Q: What is the target, and where does the binder sit?

A: It is a BadM/Rrf2 family transcriptional regulator from Alphaproteobacteria. The site is mostly helical, with an adjoining strand and loops. All structures and binding outcomes here come from computation, not measurement.

Q: Here is the target sequence: MRLSQASDFALRILMATGQSDDPQTVDKLSKQLGLAKSHVMKIVAHLAKGGYLETTRGRGGGIRLAKAPATIRLGDVVRLIEPDLGVVACLKPEPTVCAFLPRCALKGAMAQASEAFLASLNTETLASILAGTQMALPVETEA

And here is the starting minibinder, 64 residues long: SDPIFAQYDEPVLDFMAGQYADNDPEVRTRAGVRRLIEREDPDAPYMSEANMDRQIDRYLELLQ

Structure prediction before any mutation:
Amino acid sequence: MRLSQASDFALRILMATGQSDDPQTVDKLSKQLGLAKSHVMKIVAHLAKGGYLETTRGRGGGIRLAKAPATIRLGDVVRLIEPDLGVVACLKPEPTVCAFLPRCALKGAMAQASEAFLASLNTETLASILAGTQMALPVETEA
Amino acid sequence: SDPIFAQYDEPVLDFMAGQYADNDPEVRTRAGVRRLIEREDPDAPYMSEANMDRQIDRYLELLQ
């Protein structure tokens, strides 16, 4: 199983925005994270639609968290960005054309695996990840 | 590539309009918004002309 680039970028954008005292911008996020501006823009737009970010109109408009970091569960963010997780085609939101439906035990097993993955991510919040993350090199431990 | 990066769906077009169109009259024109996409989007060289035209049409429609 692999998270898409979009999910990776979404989580990074939320981390960078949550760490900042000032509103972010597409340009600042692009530079800080090394991401194309159009990719940042597309992810921010979807996160805003999902209620995770709020944005101010205009060039240089600010991007900030729309909800408290402690209420942002990582698995929920991944589900917003990746509705099917790309596990198998028959789990996509669109109607499937699989010859083994509706009695395919494989589809059931893959759905359970996907939910377990998201449930594991939902044990973390943006707040818990930020609390465990340092922007500087660790200075107090080697191992 | 990721579907979210492959297209400009409604949330993206709305955000794009809010970020650019209020302060830059060039991005209210077909030619201007095309230049913006080609400059900012690494996936733009891989868009068909029909797809590009469709996204520009949708963007300009939202500016109404």

Each variant changes the baseline, the best binder so far, and is compared with it. Does E38A make predicted binding stronger or weaker?

A: Stronger, so it becomes the baseline. Position 38, in the binder's second helix, has no steady target contact before or after. Elsewhere, binder P11 gains packing against target H46, and binder E40 loses its backbone hydrogen bonds to target S38. These shifts do not clearly explain the gain.

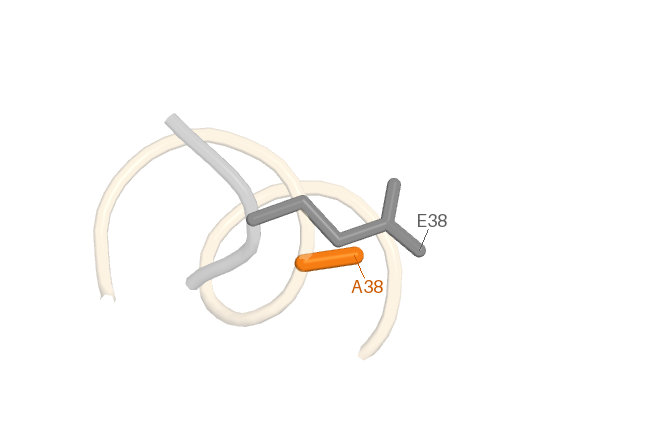
E38A, with the old side chain gray and the new one orange; target residues, blue in close-ups, are too distant to appear. Throughout, dashed lines are the polar contacts of just the one model drawn; some don't hold up in repeat predictions, and the text doesn't count them.

Q: Should Q19W bind worse than the baseline?

A: Yes, far worse in the prediction. Q19, in the binder's first helix, hydrogen-bonds to the backbone of target T56, whereas the variant has no reliable placement. Trading that amide for a bulky ring may cost more than this design can absorb.

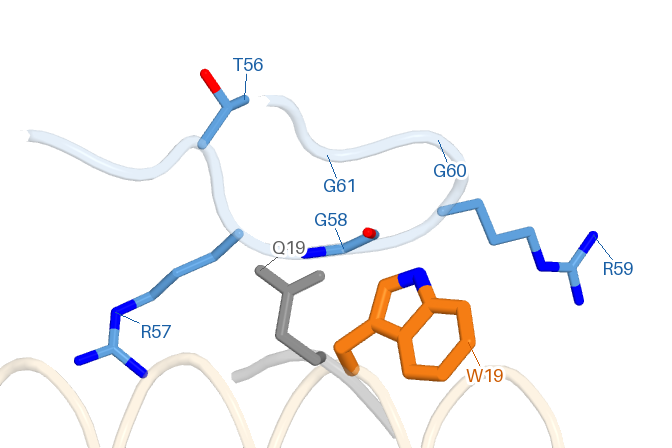
Q19W laid onto the earlier pose, beside target T56 through G61.

Q: Can F5V+D41N be regarded as beneficial?

A: No, it is predicted to be very detrimental, leaving the binding mode uncertain. Both positions lie in binder loops. F5 packs against target Q5, A6, F9, H39 and I43, while D41 hydrogen-bonds to target S38 and forms a salt bridge with target K42. Lost aromatic surface, lost charge or both could be responsible.

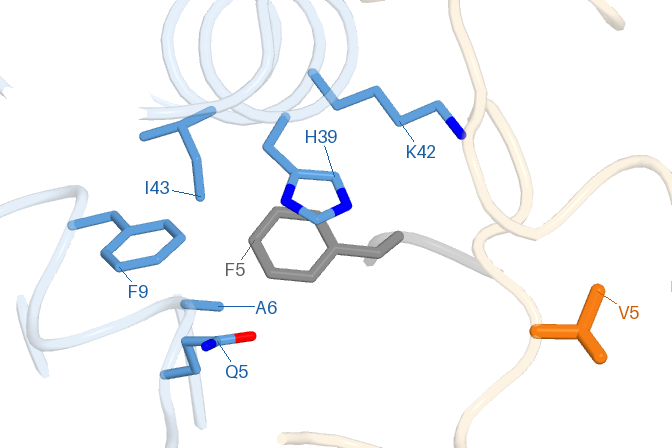
F5V laid onto the earlier pose, among target Q5, A6, F9, H39, K42 and I43.

Q: Stronger or weaker with M16V?

A: Much weaker, by prediction. M16, in the binder's first helix, rests against target M41, and with valine no dependable complex emerges. A short, branched side chain probably cannot match methionine's flexible reach.

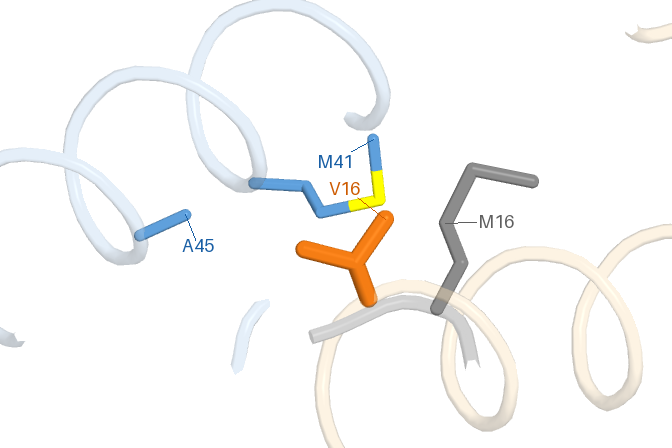
M16V near target M41 and A45.

Q: Would F5L+F15H lose ground against the baseline?

A: Yes, its computed binding is far worse, with no clear docking position. Binder F15, in the first helix, covers a largely nonpolar patch of target V26, M41, V44, A45 and T55. Histidine is smaller and more polar, and leucine removes the ring at binder position 5. Either change could spoil the packing.

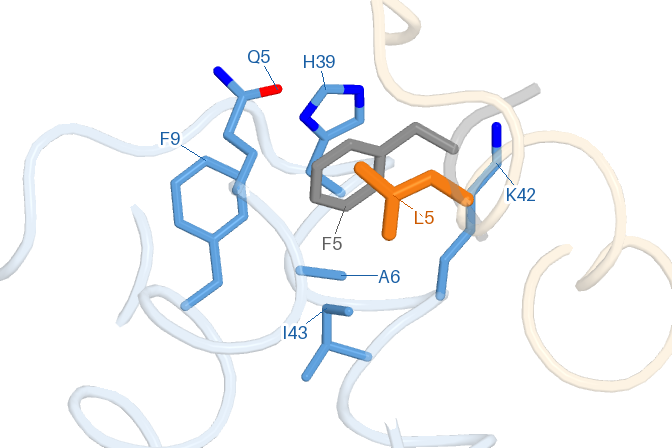
F5L among target Q5, A6, F9, H39, K42 and I43.

Q: Does D9N+D14E help the binder engage?

A: No, it is modelled as very harmful. Binder loop residue D9 hydrogen-bonds to target H46, while D14, in the binder's first helix, has no lasting contact. The variant cannot be placed reliably. Removing the charge near that histidine may matter, but the two changes are not separated.

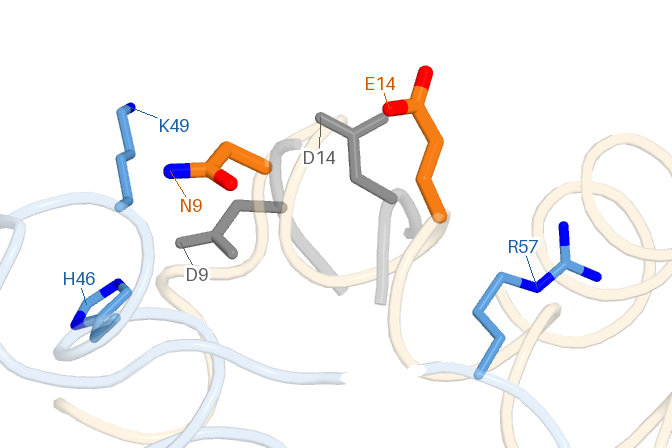
D9N+D14E with target H46, K49 and R57.

Q: Which word fits binding with D9Q alone, stronger or weaker?

A: Weaker, by a large predicted margin. No trustworthy structure shows what becomes of the hydrogen bond to target H46. Glutamine is longer than aspartate and neutral, so geometry or an uncompensated loss of charge may be the problem.

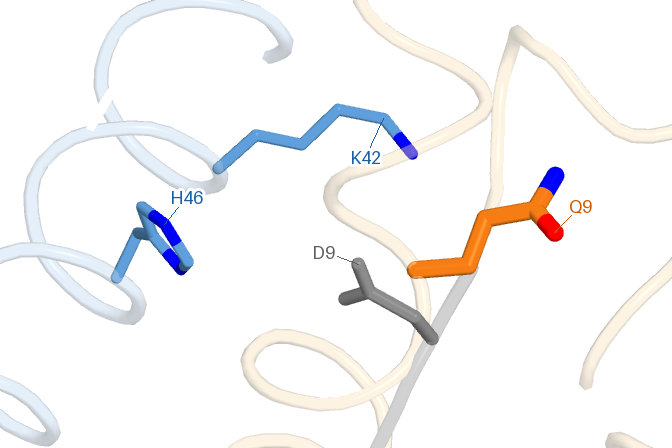
D9Q near target K42 and H46.

Q: For deciding what to keep, should E40L bind worse?

A: Yes, it is expected to, so the baseline still carries only E38A. E40, in the binder's second helix, just grazes target S38. Leucine packs against target K37 and M41 and regains the backbone hydrogen bonds to target S38, but binder D43 loses its hydrogen bond to target H39. That loss, or removing an acid near the target's lysines, may outweigh the added packing.

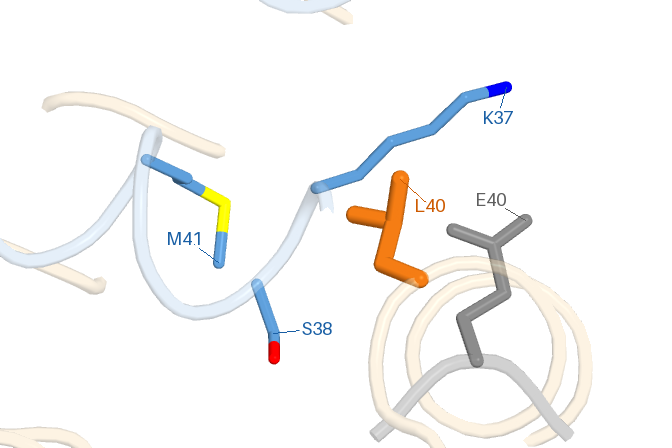
E40L beside target K37, S38 and M41.

Q: Is I4F+Q19W beneficial?

A: Yes, predicted binding improves greatly, and both changes join the baseline. In the binder's opening loop, I4 touches target I43 and H46; phenylalanine keeps those and adds target A6, K42 and I81. Binder W19 trades glutamine's hydrogen bond for packing against target V26, K37 and M41. Binder Y8 also gains a hydrogen bond to target K42, though some packing elsewhere is lost.

Since Q19W alone fares badly, its effect depends on position 4. Perhaps a better anchored loop lets the tryptophan settle. No variant shows what I4F does alone.

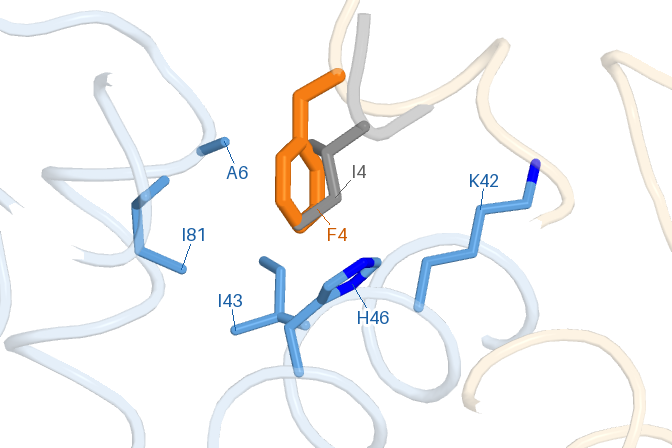
I4F among target A6, K42, I43, H46 and I81.

Q: Does Y8F strengthen or weaken binding?

A: It weakens predicted binding sharply. Binder loop residue Y8 both packs against target K42 and hydrogen-bonds to it, whereas phenylalanine hardly reaches it. The bond from binder D9 to target H46 also disappears. Despite some new packing elsewhere, the hydroxyl seems important for holding this loop in place.

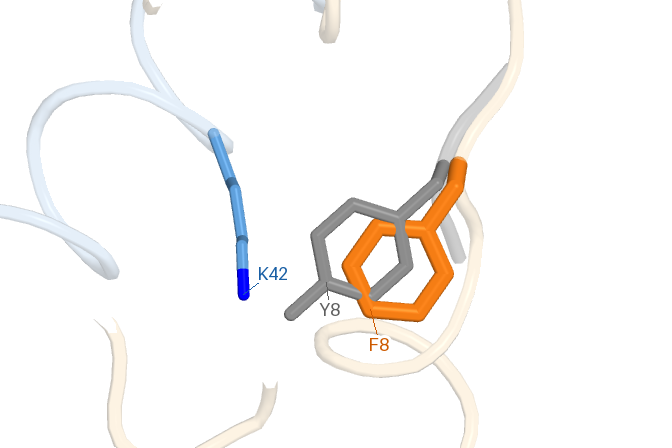
Y8F beside target K42.

Q: Should F15A+L62Q bind less well than the baseline?

A: Yes, far less well as modelled, with no settled arrangement. Alanine removes the ring covering the patch around target V44 and A45. L62, in the binder's third helix, only brushes target R57. F15A is therefore the likelier cause, though it is not isolated.

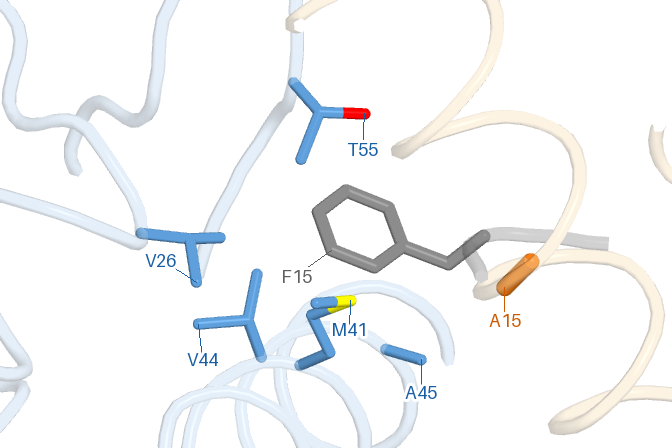
F15A facing target V26, M41, V44, A45 and T55.

Q: Is there any benefit in W19E?

A: No, the prediction is a severe loss, without a credible bound structure. Binder W19 lies against target V26, K37 and M41. Glutamate could in principle pair with the lysine, but it probably cannot replace a broad ring against the two nonpolar residues.

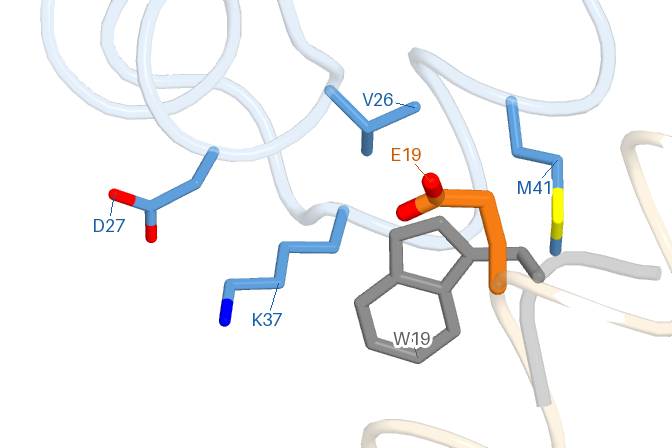
W19E near target V26, D27, K37 and M41.

Q: And D2A, stronger or weaker?

A: Far weaker in the computation, and its placement is unresolved. D2, in the binder's opening loop, hydrogen-bonds to the backbone of target Q5 and A6. Aspartate suits the exposed backbone amides at the start of a helix, so alanine likely removes a tether.

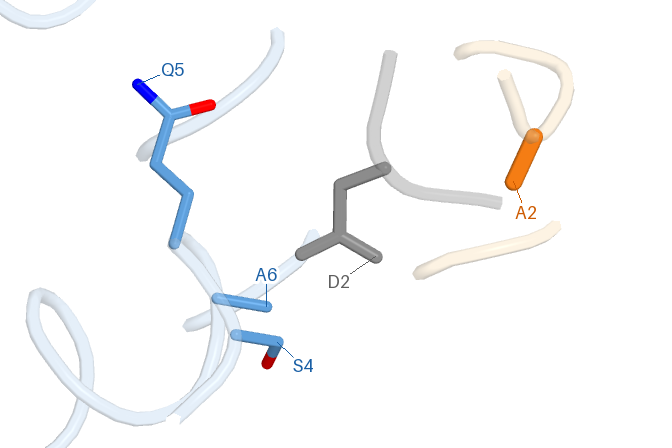
D2A laid onto the earlier pose, beside target S4, Q5 and A6.

Q: Would M16Y be a step down from the baseline?

A: Yes, a large one in predicted binding. Binder M16 now fits against target S38, M41 and K42, while the tyrosine variant finds no convincing fit. A rigid ring may be too bulky for that space.

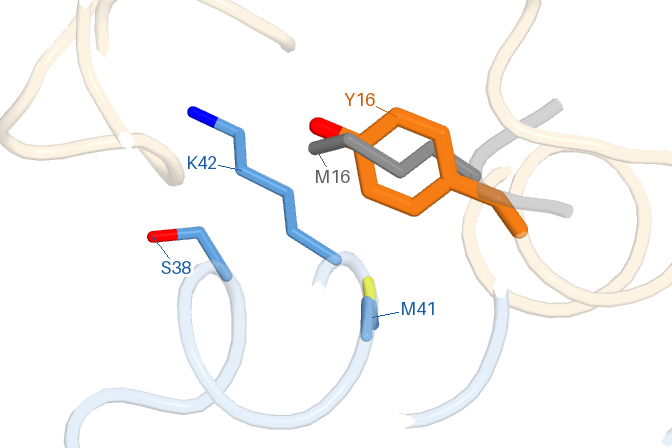
M16Y beside target S38, M41 and K42.

Q: Can F4W count as an improvement?

A: No, predicted binding is about equal, and the binder keeps F4. Tryptophan touches the same target residues and adds a hydrogen bond to the backbone of target I81, while binder D2 loses its bond to target A6. The pocket apparently accepts either ring, and the gain and loss may cancel.

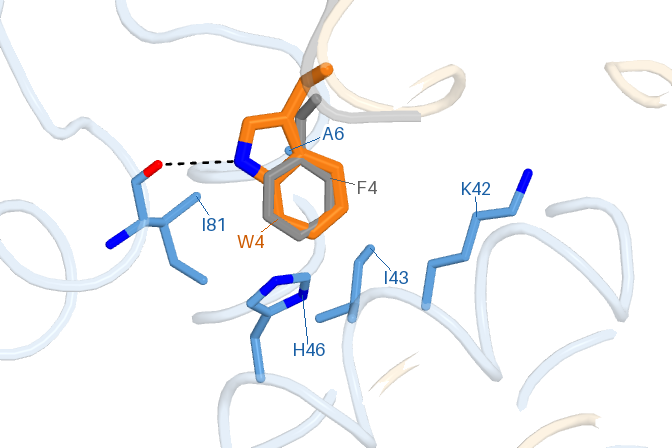
F4W among target A6, K42, I43, H46 and I81.

Q: Is binding stronger or weaker with M16I?

A: Much weaker, as predicted. Methionine's packing against target S38, M41 and K42 gives way to an ill-defined complex. Isoleucine is similar in size and also nonpolar, so together with valine and tyrosine it suggests a need for a slender, flexible chain.

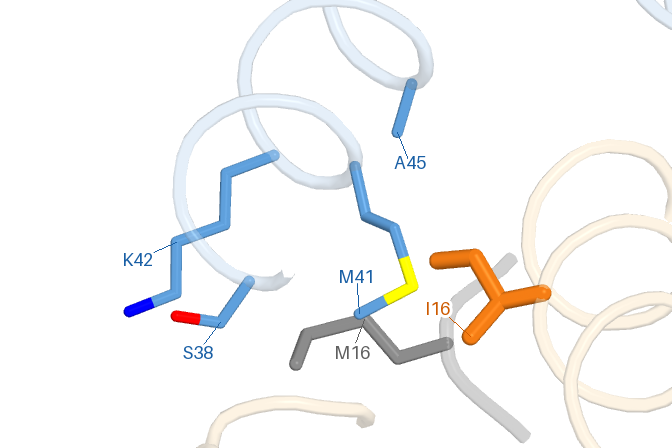
M16I near target S38, M41, K42 and A45.

Q: Should F5K+D9N bind worse?

A: Yes, it is computed to bind far worse, with no secure placement. Lysine replaces the binder's ring with a positive charge near target K42, and asparagine neutralizes the partner of target H46. Lost packing and less favorable charge are both plausible, but neither change can be singled out.

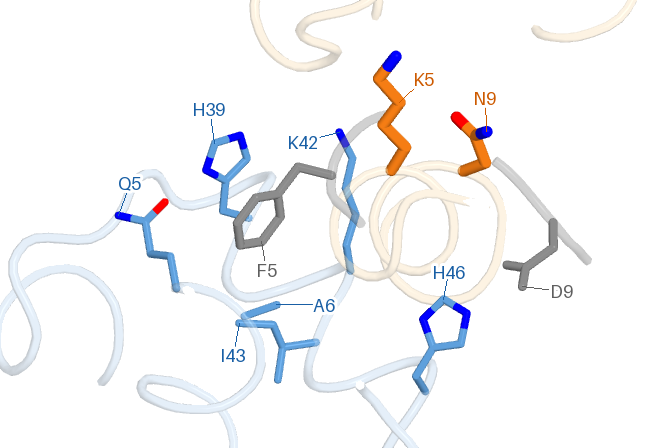
F5K+D9N laid onto the earlier pose, with target Q5, A6, H39, K42, I43 and H46.

Q: Does D9T+P11D benefit binding?

A: Yes, in the prediction, and it becomes the baseline. Binder T9 gives up aspartate's hydrogen bond and scarcely meets target H46. In the binder's first helix, P11 packs against target A45 and K49; aspartate keeps the lysine contact and adds a salt bridge to it. Binder V12 and L62 gain packing against target A45 and R57, respectively, while binder F5 loses contact with target Q5 and binder D41 loses its hydrogen bond to target S38. The salt bridge may outweigh the losses, but neither change appears alone.

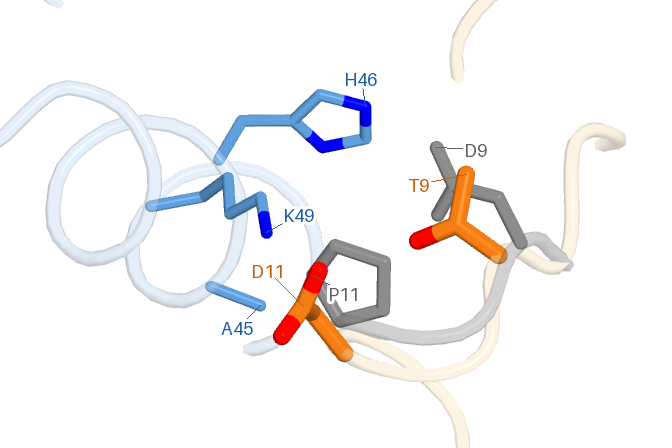
D9T+P11D beside target A45, H46 and K49.

Q: Which design is best overall?

A: The one carrying I4F+D9T+P11D+Q19W+E38A. It is predicted to bind far better than the start, with a confidently modelled interface.

Its sequence is: SDPFFAQYTEDVLDFMAGWYADNDPEVRTRAGVRRLIAREDPDAPYMSEANMDRQIDRYLELLQ

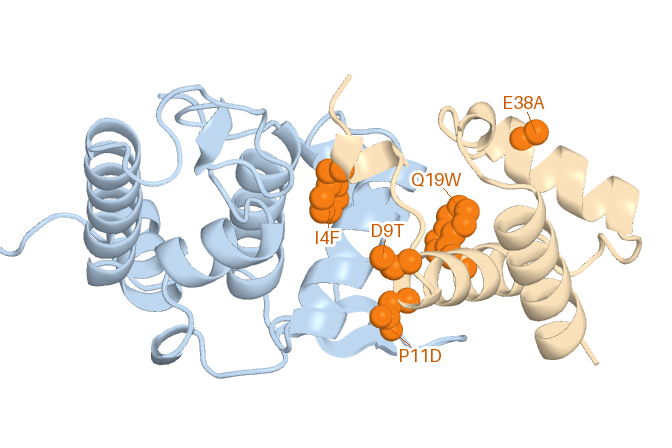
The final complex, with the target pale blue, the binder pale orange and side chains that differ from the start as orange spheres.

Q: What does this target want from a binder?

A: The predictions favor aromatic packing in two areas. The binder's opening loop places F4, or equally tryptophan, and F5 around target A6, K42 and I43. Its first helix sets F15 and W19 against the patch around target V26 and M41, with a flexible M16 alongside. W19 is favored with phenylalanine at position 4, but not with isoleucine.

Around that core, they favor matched polar groups: binder D2 against the target backbone, the binder's Y8 hydroxyl at target K42, and binder D11, accompanied by T9, at target K49. The final model also pairs binder D41 and D43 with target K42, and binder D22 with target R57, though no variant isolates those acids.

They disfavor branched or aromatic replacements at binder position 16, glutamate at 19, leucine at 40, glutamine at 9, and removing the hydrogen-bonding groups at 2 or 8. Replacing the binder's F5 or F15 also looks costly, although that evidence comes only from paired changes.